# Side-chain replacements in a nanobody against a PAS fold-3 protein

The surface covered by this nanobody is a mostly helical patch on a PAS fold-3 domain-containing protein from Zhengella mangrovi, where acidic side chains lie beside leucines and isoleucines. All structures and outcomes here were computed, and none was measured.

Target sequence: MAINNAAPRGDLMKIEISPQRVNEQSMHDVGLQGANLLDVLAQFEEFGIWRFDLGVGLAYFSRDACLLQGMRPKTGAMDLLRLASHYHPDDRPYFLECIEDAISRKSGFRYVLRTLVTEEGDQPRVVEVNGRYRLNDRNGSELYGTIRQVRTRVRSVDLNT

Starting nanobody: QVQLVESGGGLVQAGGSLRLSCAASGRTFSSYDMGWFRQAPGKEREFVAAIGRKGALTYYADSVKGRFTISRDNAKNTVYLQMNSLKPEDTAVYYCAALEGYFFTATELSAYDYWGQGTQVTVSS

Structure prediction before any mutation:
């Protein structure tokens, strides 16, 4: 079996996210009033946001969240099993376990897992997903969060293999 | 090893409701994801709904989404299927099944390790 750089196999971390920080920062503080925050973040890296409506069992993704997982931009709602199929087969059990634990405990989570997207050097794309549990305005349960790419760094002059 | 026994089937008019129960015997019920399948006369057995072993994940066939609800009570070793707005097309023998493997295989008939004997549901026009 080929060894993957920084692959998340067996290294899945389920991090309970602390109570939400009081928001003491504003775009106004740095003179970026009126800017769309997601657009500002996206200028520096692909940075996706997502929401999983637990009542209807469907996930929704921003443009970068779609692209990061190998979906077309503006891909519509996606059920849990179809979403799992975008992850490396060996990582799908960890994906589903993480989601089930988050729902059961009504807690946040973080995972670092391989997708089916292939990067340079035939390496699988690795994504970091952070999520939180909440009740929305209609008293429905949902998970929501962020997704971004994690790039592996190898400490050698022939890097990234 | 687990034994599964379905109950709650019967004859109901279109638009009506039924609640199926599946009682499991065995000390490891909470170790299994659970599914419901159905088989109409002359048809192959098809997936209806599944629920994860912690009760948090659910998944439904498109033909029943919004009408059927799967649930489980691990303290009573029982899985339920609430069937609302029943149609004549829902007429079938309904089977409860237990899956030791992974939830992402829950729609695949061959993935399930244990099966009940089935309960007949008949929906009249």
């Amino acid at each position: 079996m080929a060894i993957n750089n920084a692959a998340p196999r067996g290294d899945l971390m389920k991090i309970e996210i602390s109570p939400q920080r009081v928001n003491e920062q504003s775009m106004h503080d740095v003179g970026l009033q009126g800017a769309n925050l997601l657009d500002v973040l996206a200028q520096f890296e692909e940075f996706g946001i997502w929401r999983f409506d637990l009542g209807v069992g469907l996930a929704y993704f921003s443009r970068d969240a779609c692209l990061l997982q190998g979906m077309r931009p503006k891909t519509g709602a996606m059920d849990l099993l179809r979403l799992a199929s975008h992850y490396h087969p060996d990582d799908r059990p960890y994906f589903l376990e993480c989601i089930e634990d988050a729902i059961s405990r009504k807690s946040g989570f973080r995972y670092v897992l391989r997708t089916l997207v292939t990067e340079e050097g035939d390496q699988p794309r690795v994504v970091e997903v952070n999520g939180r549990y909440r009740l929305n305005d209609r008293n429905g349960s949902e998970l929501y969060g962020t997704i971004r790419q994690v790039r592996t760094r190898v400490r050698s002059v022939d890097l990234n293999t | 090893q687990v034994q599964l026994v379905e109950s709650g089937g019967g004859l109901v008019q279109a638009g009506g409701s039924l609640r199926l129960s599946c009682a499991a015997s065995g000390r490891t019920f909470s170790s299994y994801d659970m599914g419901w399948f159905r088989q109409a006369p002359g048809k192959e057995r098809e997936f209806v709904a599944a629920i994860g072993r912690k009760g948090a994940l659910t998944y439904y066939a498109d033909s029943v989404k919004g009408r059927f609800t799967i649930s489980r009570d691990n303290a009573k070793n029982t899985v339920y299927l609430q069937m609302n707005s029943l149609k004549p097309e829902d007429t079938a023998v309904y089977y409860c099944a237990a899956l030791e493997g992974y939830f992402f295989t829950a729609t695949e008939l061959s993935a399930y390790d244990y099966w009940g004997q089935g309960t007949q549901v008949t929906v009249s026009s």

Residues are numbered sequentially along each chain, without antibody-specific numbering. Each variant was built on and compared with the working design, the best sequence up to that point.

1. K54R+Y59F changed two CDR2 residues whose contacts were unknown, because the starting nanobody had no reliable placement on the target. The variant ranked lower and was dropped. It could not be placed either, leaving no structural explanation.

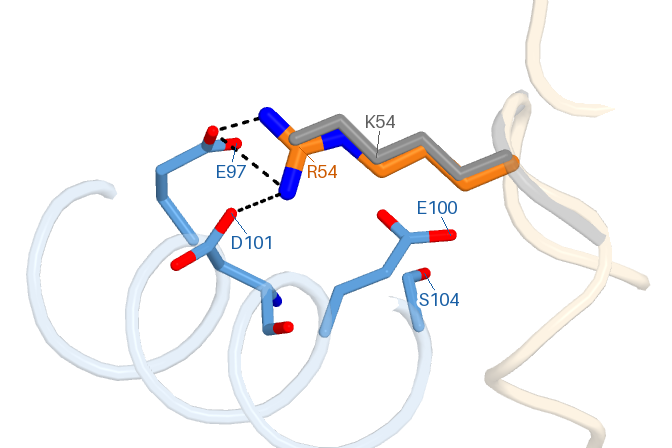
K54R near target Glu97, Glu100, Asp101 and Ser104, with the old side chain gray, the new one orange and target residues blue. These views use one predicted model apiece and draw its polar contacts as dashes; some don't hold up in repeat predictions, and the text doesn't count them.

2. R53K+F104D replaced one residue in CDR2 and one in CDR3, again with no known contacts. The pair was predicted to improve binding and became the working design. A defined complex emerged, with Lys53 grazing target Glu100 and Asp104 lying against target Arg92 and Leu96. An acid may suit the neighborhood of Arg92, although neither replacement was tested alone.

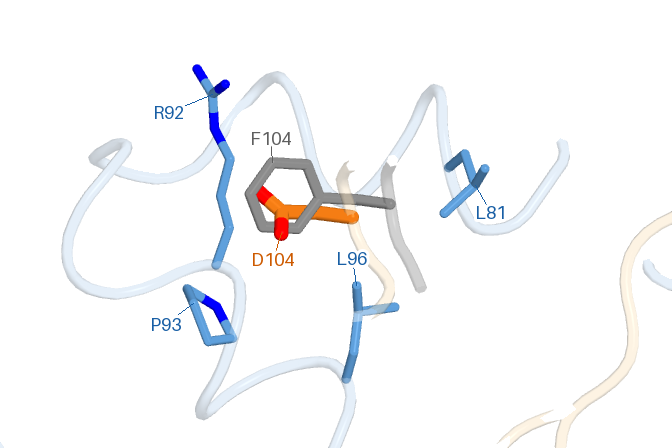
F104D with target Leu81, Arg92, Pro93 and Leu96.

3. A56L+L57I altered two CDR2 residues that made backbone hydrogen bonds to target Glu100. Ala56 also rested on target Ile103 and Ser104, and Leu57 on Leu80, Leu96 and Glu100. The variant was expected to reduce affinity sharply and was discarded. No reliable binding mode remained, perhaps because added bulk or altered branching displaced the loop.

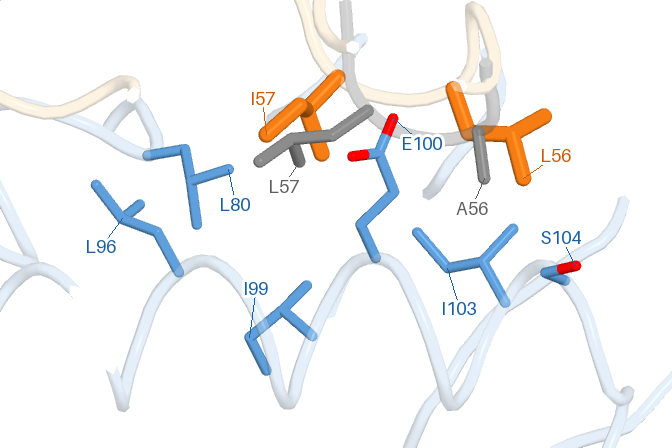
A56L+L57I with target Leu80, Leu96, Glu100, Ile103 and Ser104.

4. L57M changed only the leucine lying against target Leu80, Leu96 and Glu100. It ranked far lower, so Leu57 stayed. The model could no longer place the nanobody with confidence. Methionine is also hydrophobic, which suggests that this site depends on leucine's particular shape.

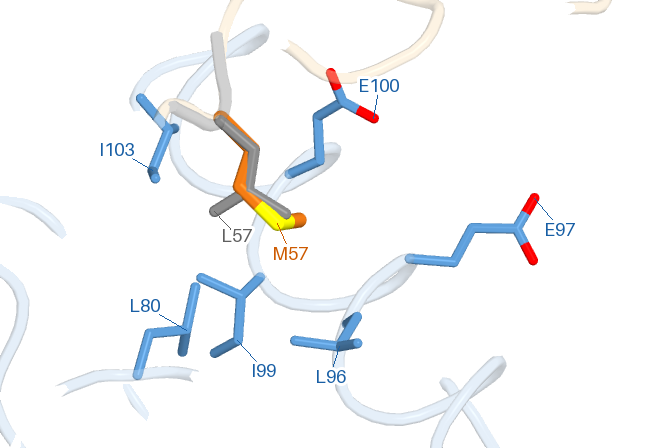
L57M with target Leu80, Leu96, Ile99 and Glu100.

5. D33I+K54L removed two charges. Asp33 in CDR1 sat near the like-charged target Glu100. Lys54 touched Glu100, hydrogen-bonded to it through the backbone and formed a salt bridge with target Asp101, but also lay near the positive target Arg105. The pair was predicted to stabilize the complex greatly and was carried forward.

   Ile33 made no lasting contact, while Leu54 kept the backbone bond and packed against Glu100 and target Ser104. In CDR3, Tyr102 gained contact with target Glu97, and Asp104 traded target Leu96 for Pro93. Relief of two repulsions may have outweighed the lost salt bridge, though the contributions cannot be separated.

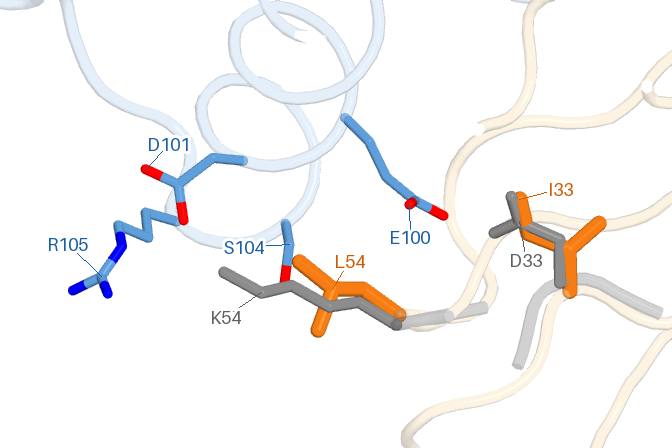
D33I+K54L with target Glu100, Asp101, Ser104 and Arg105.

6. K53R+G55F replaced two CDR2 residues whose backbones bonded to target Glu100; Lys53 by now also formed a salt bridge with target Glu97. The variant was predicted to impair binding severely and was set aside. It had no dependable placement. A phenyl ring may have crowded the turn at Gly55, but arginine could also have contributed.

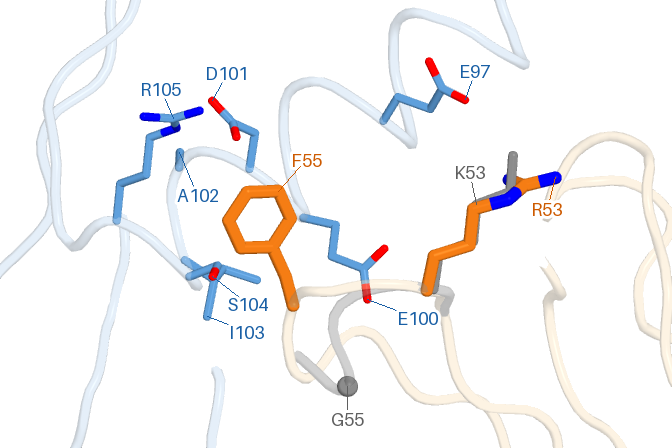
K53R+G55F laid onto the earlier design's pose, with target Glu97, Glu100, Asp101 and Ser104.

7. Y32F removed the hydroxyl from a CDR1 tyrosine that had no persistent target contact. The ranking was essentially unchanged, and Tyr32 was retained. Phe32 likewise stayed clear of the target, which probably made the hydroxyl irrelevant to the interface.

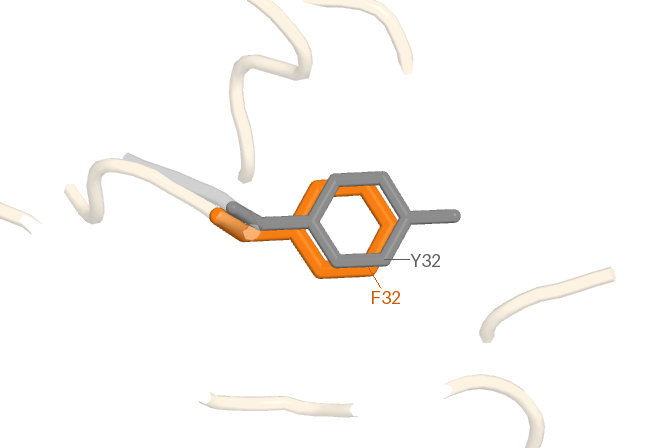
Y32F, with no target residue close enough to be drawn.

8. L57H put a polar ring in place of the leucine contacting target Leu80, Leu96 and Glu100. A large drop in affinity was expected, and the working design stood. The complex became uncertain, as it had with methionine, again suggesting a need for leucine's nonpolar, branched shape.

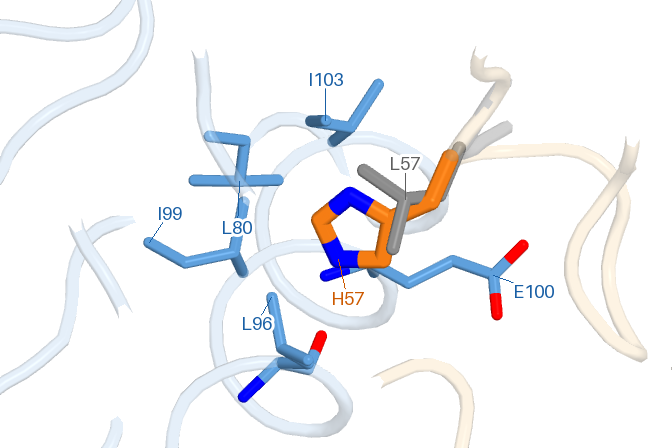
L57H laid onto the earlier design's pose, with target Leu80, Leu96, Ile99 and Glu100.

9. G55D+F103W changed the glycine bonded to target Glu100 and the CDR3 phenylalanine resting on target Leu81 and Leu96. The pair was predicted to destabilize the complex strongly and was not kept. No convincing arrangement was found. Any side chain at 55 may strain the turn, and an acid could also repel Glu100; alternatively, tryptophan may have been too large for its site.

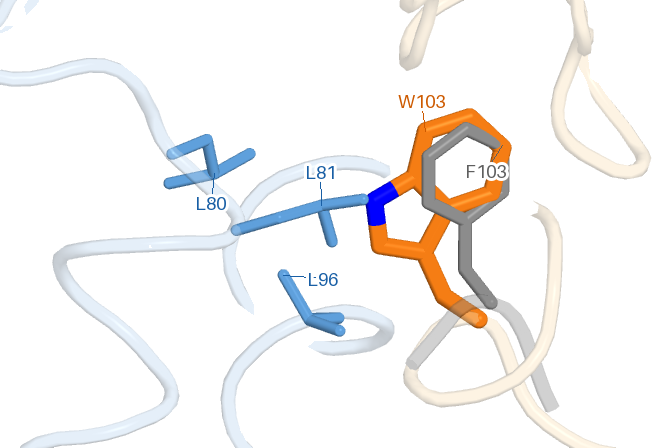
F103W laid onto the earlier design's pose, with target Leu80, Leu81 and Leu96.

10. D104E lengthened the CDR3 acid lying against target Arg92 and Pro93. It ranked lower, so aspartate remained. Glu104 touched the same two residues with the same charge, and the contacts did not explain the difference.

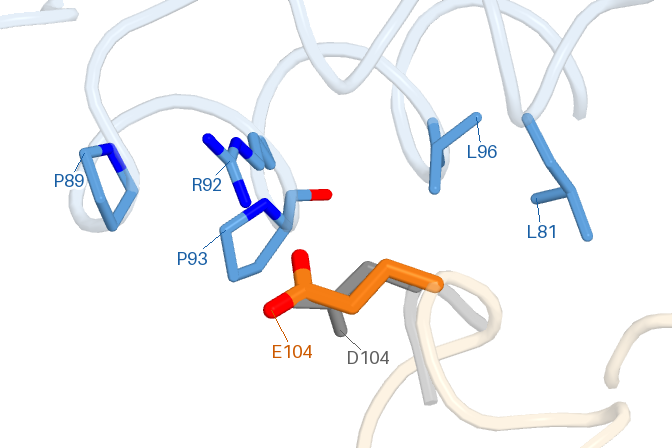
D104E with target Arg92, Pro93 and Leu96.

11. G52R+A56H enlarged two small CDR2 residues. Gly52 only brushed target Glu100, while Ala56 bonded to it through the backbone and touched target Ile103 and Ser104. The variant ranked far lower and was dropped. It lacked a reliable placement, plausibly because there was too little room between loop and helix.

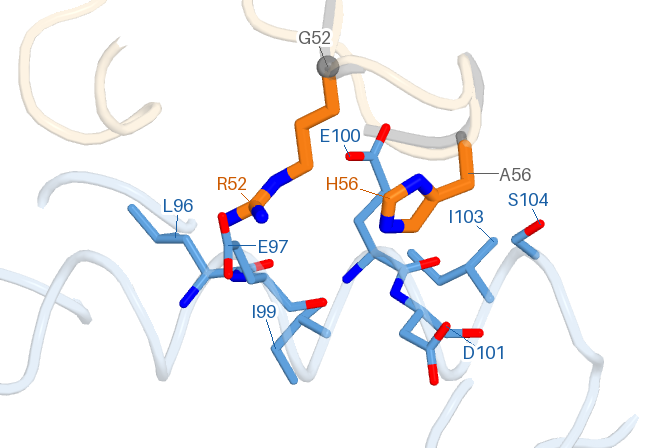
G52R+A56H laid onto the earlier design's pose, with target Glu97, Glu100, Ile103 and Ser104.

12. D104I substituted a hydrophobic side chain for the aspartate beside target Arg92 and Pro93. This was expected to reduce affinity, and Asp104 was kept. Ile104 still touched Arg92 but exchanged Pro93 for target Leu96. Taken with the glutamate result, this suggests that the position favors a side chain that is both short and acidic.

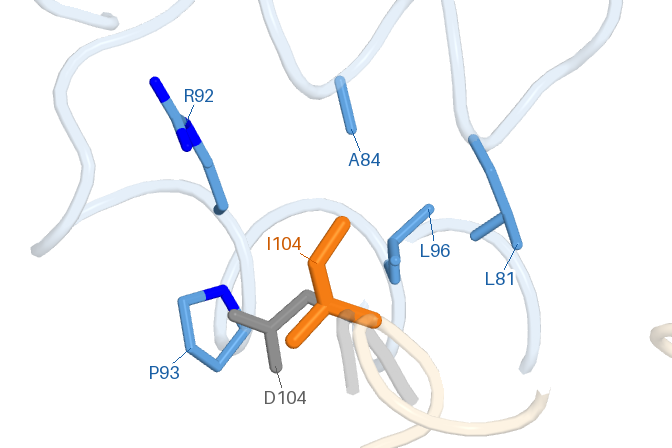
D104I with target Arg92, Pro93 and Leu96.

13. G52R+A56L again replaced the glycine skimming target Glu100 and the alanine against target Ile103 and Ser104. Binding was predicted to be greatly impaired, leaving the working design unchanged. Once more the nanobody could not be placed reliably. All three variants that enlarged Ala56 fared badly, consistent with crowding, although each carried a second replacement.

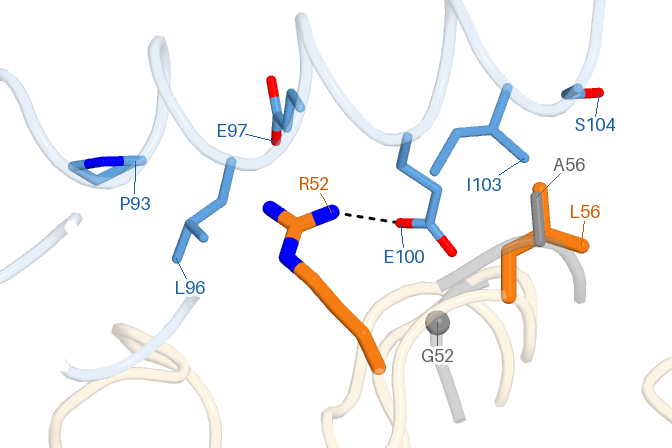
G52R+A56L with target Glu97, Glu100, Ile103 and Ser104.

14. Y102F removed the hydroxyl from the CDR3 tyrosine lying on target Pro93 and Glu97. Predicted affinity was about the same, and the replacement was not adopted. Phe102 preserved both contacts, so the hydroxyl apparently added little.

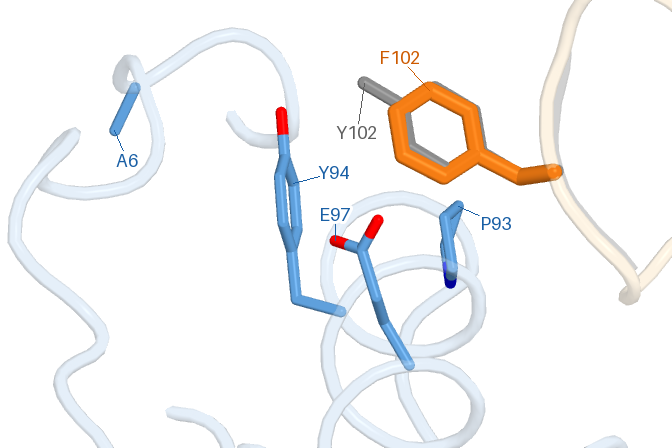
Y102F with target Pro93, Tyr94 and Glu97.

15. Y102G removed the whole side chain that rested on target Pro93 and Glu97. It was expected to enhance affinity and became the working design. Gly102 made only faint contact with Pro93, so the contacts do not account for the gain. One possibility is that losing the ring, present in both tyrosine and phenylalanine, let CDR3 settle more comfortably.

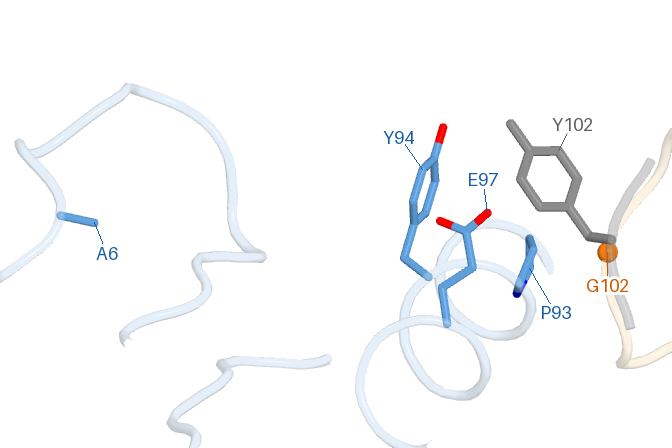
Y102G with target Pro93, Tyr94 and Glu97.

The best design overall carried D33I+R53K+K54L+Y102G+F104D. It ranked far higher than the starting nanobody, and its interface was predicted with confidence.

Final nanobody: QVQLVESGGGLVQAGGSLRLSCAASGRTFSSYIMGWFRQAPGKEREFVAAIGKLGALTYYADSVKGRFTISRDNAKNTVYLQMNSLKPEDTAVYYCAALEGGFDTATELSAYDYWGQGTQVTVSS

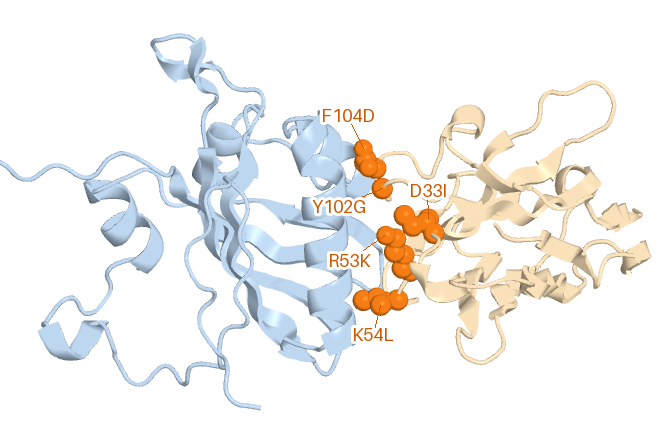
The final complex, with the target pale blue, the nanobody pale orange and side chains that differ from the start as orange spheres.

For this target, the predictions favor a CDR2 loop whose backbone, from residue 53 through 57, hydrogen-bonds to target Glu100. Around it, Lys53 pairs with target Glu97, Leu54 covers Glu100 and target Ser104, and Leu57 meets target Leu80. Tyr59 hydrogen-bonds to target Asp79 and packs against it and Leu81. In CDR3, they favor the aromatic Phe103 over target Leu81 and Leu96, a short acid at 104 beside target Arg92 and Pro93, and glycine at 102.

The predictions argue against replacing Leu57, even with hydrophobic methionine, and against a longer or nonpolar residue at 104. More tentatively, since the evidence came from paired replacements, they favor keeping binder positions 52, 55 and 56 small and avoiding like charges near target Glu100 and Arg105.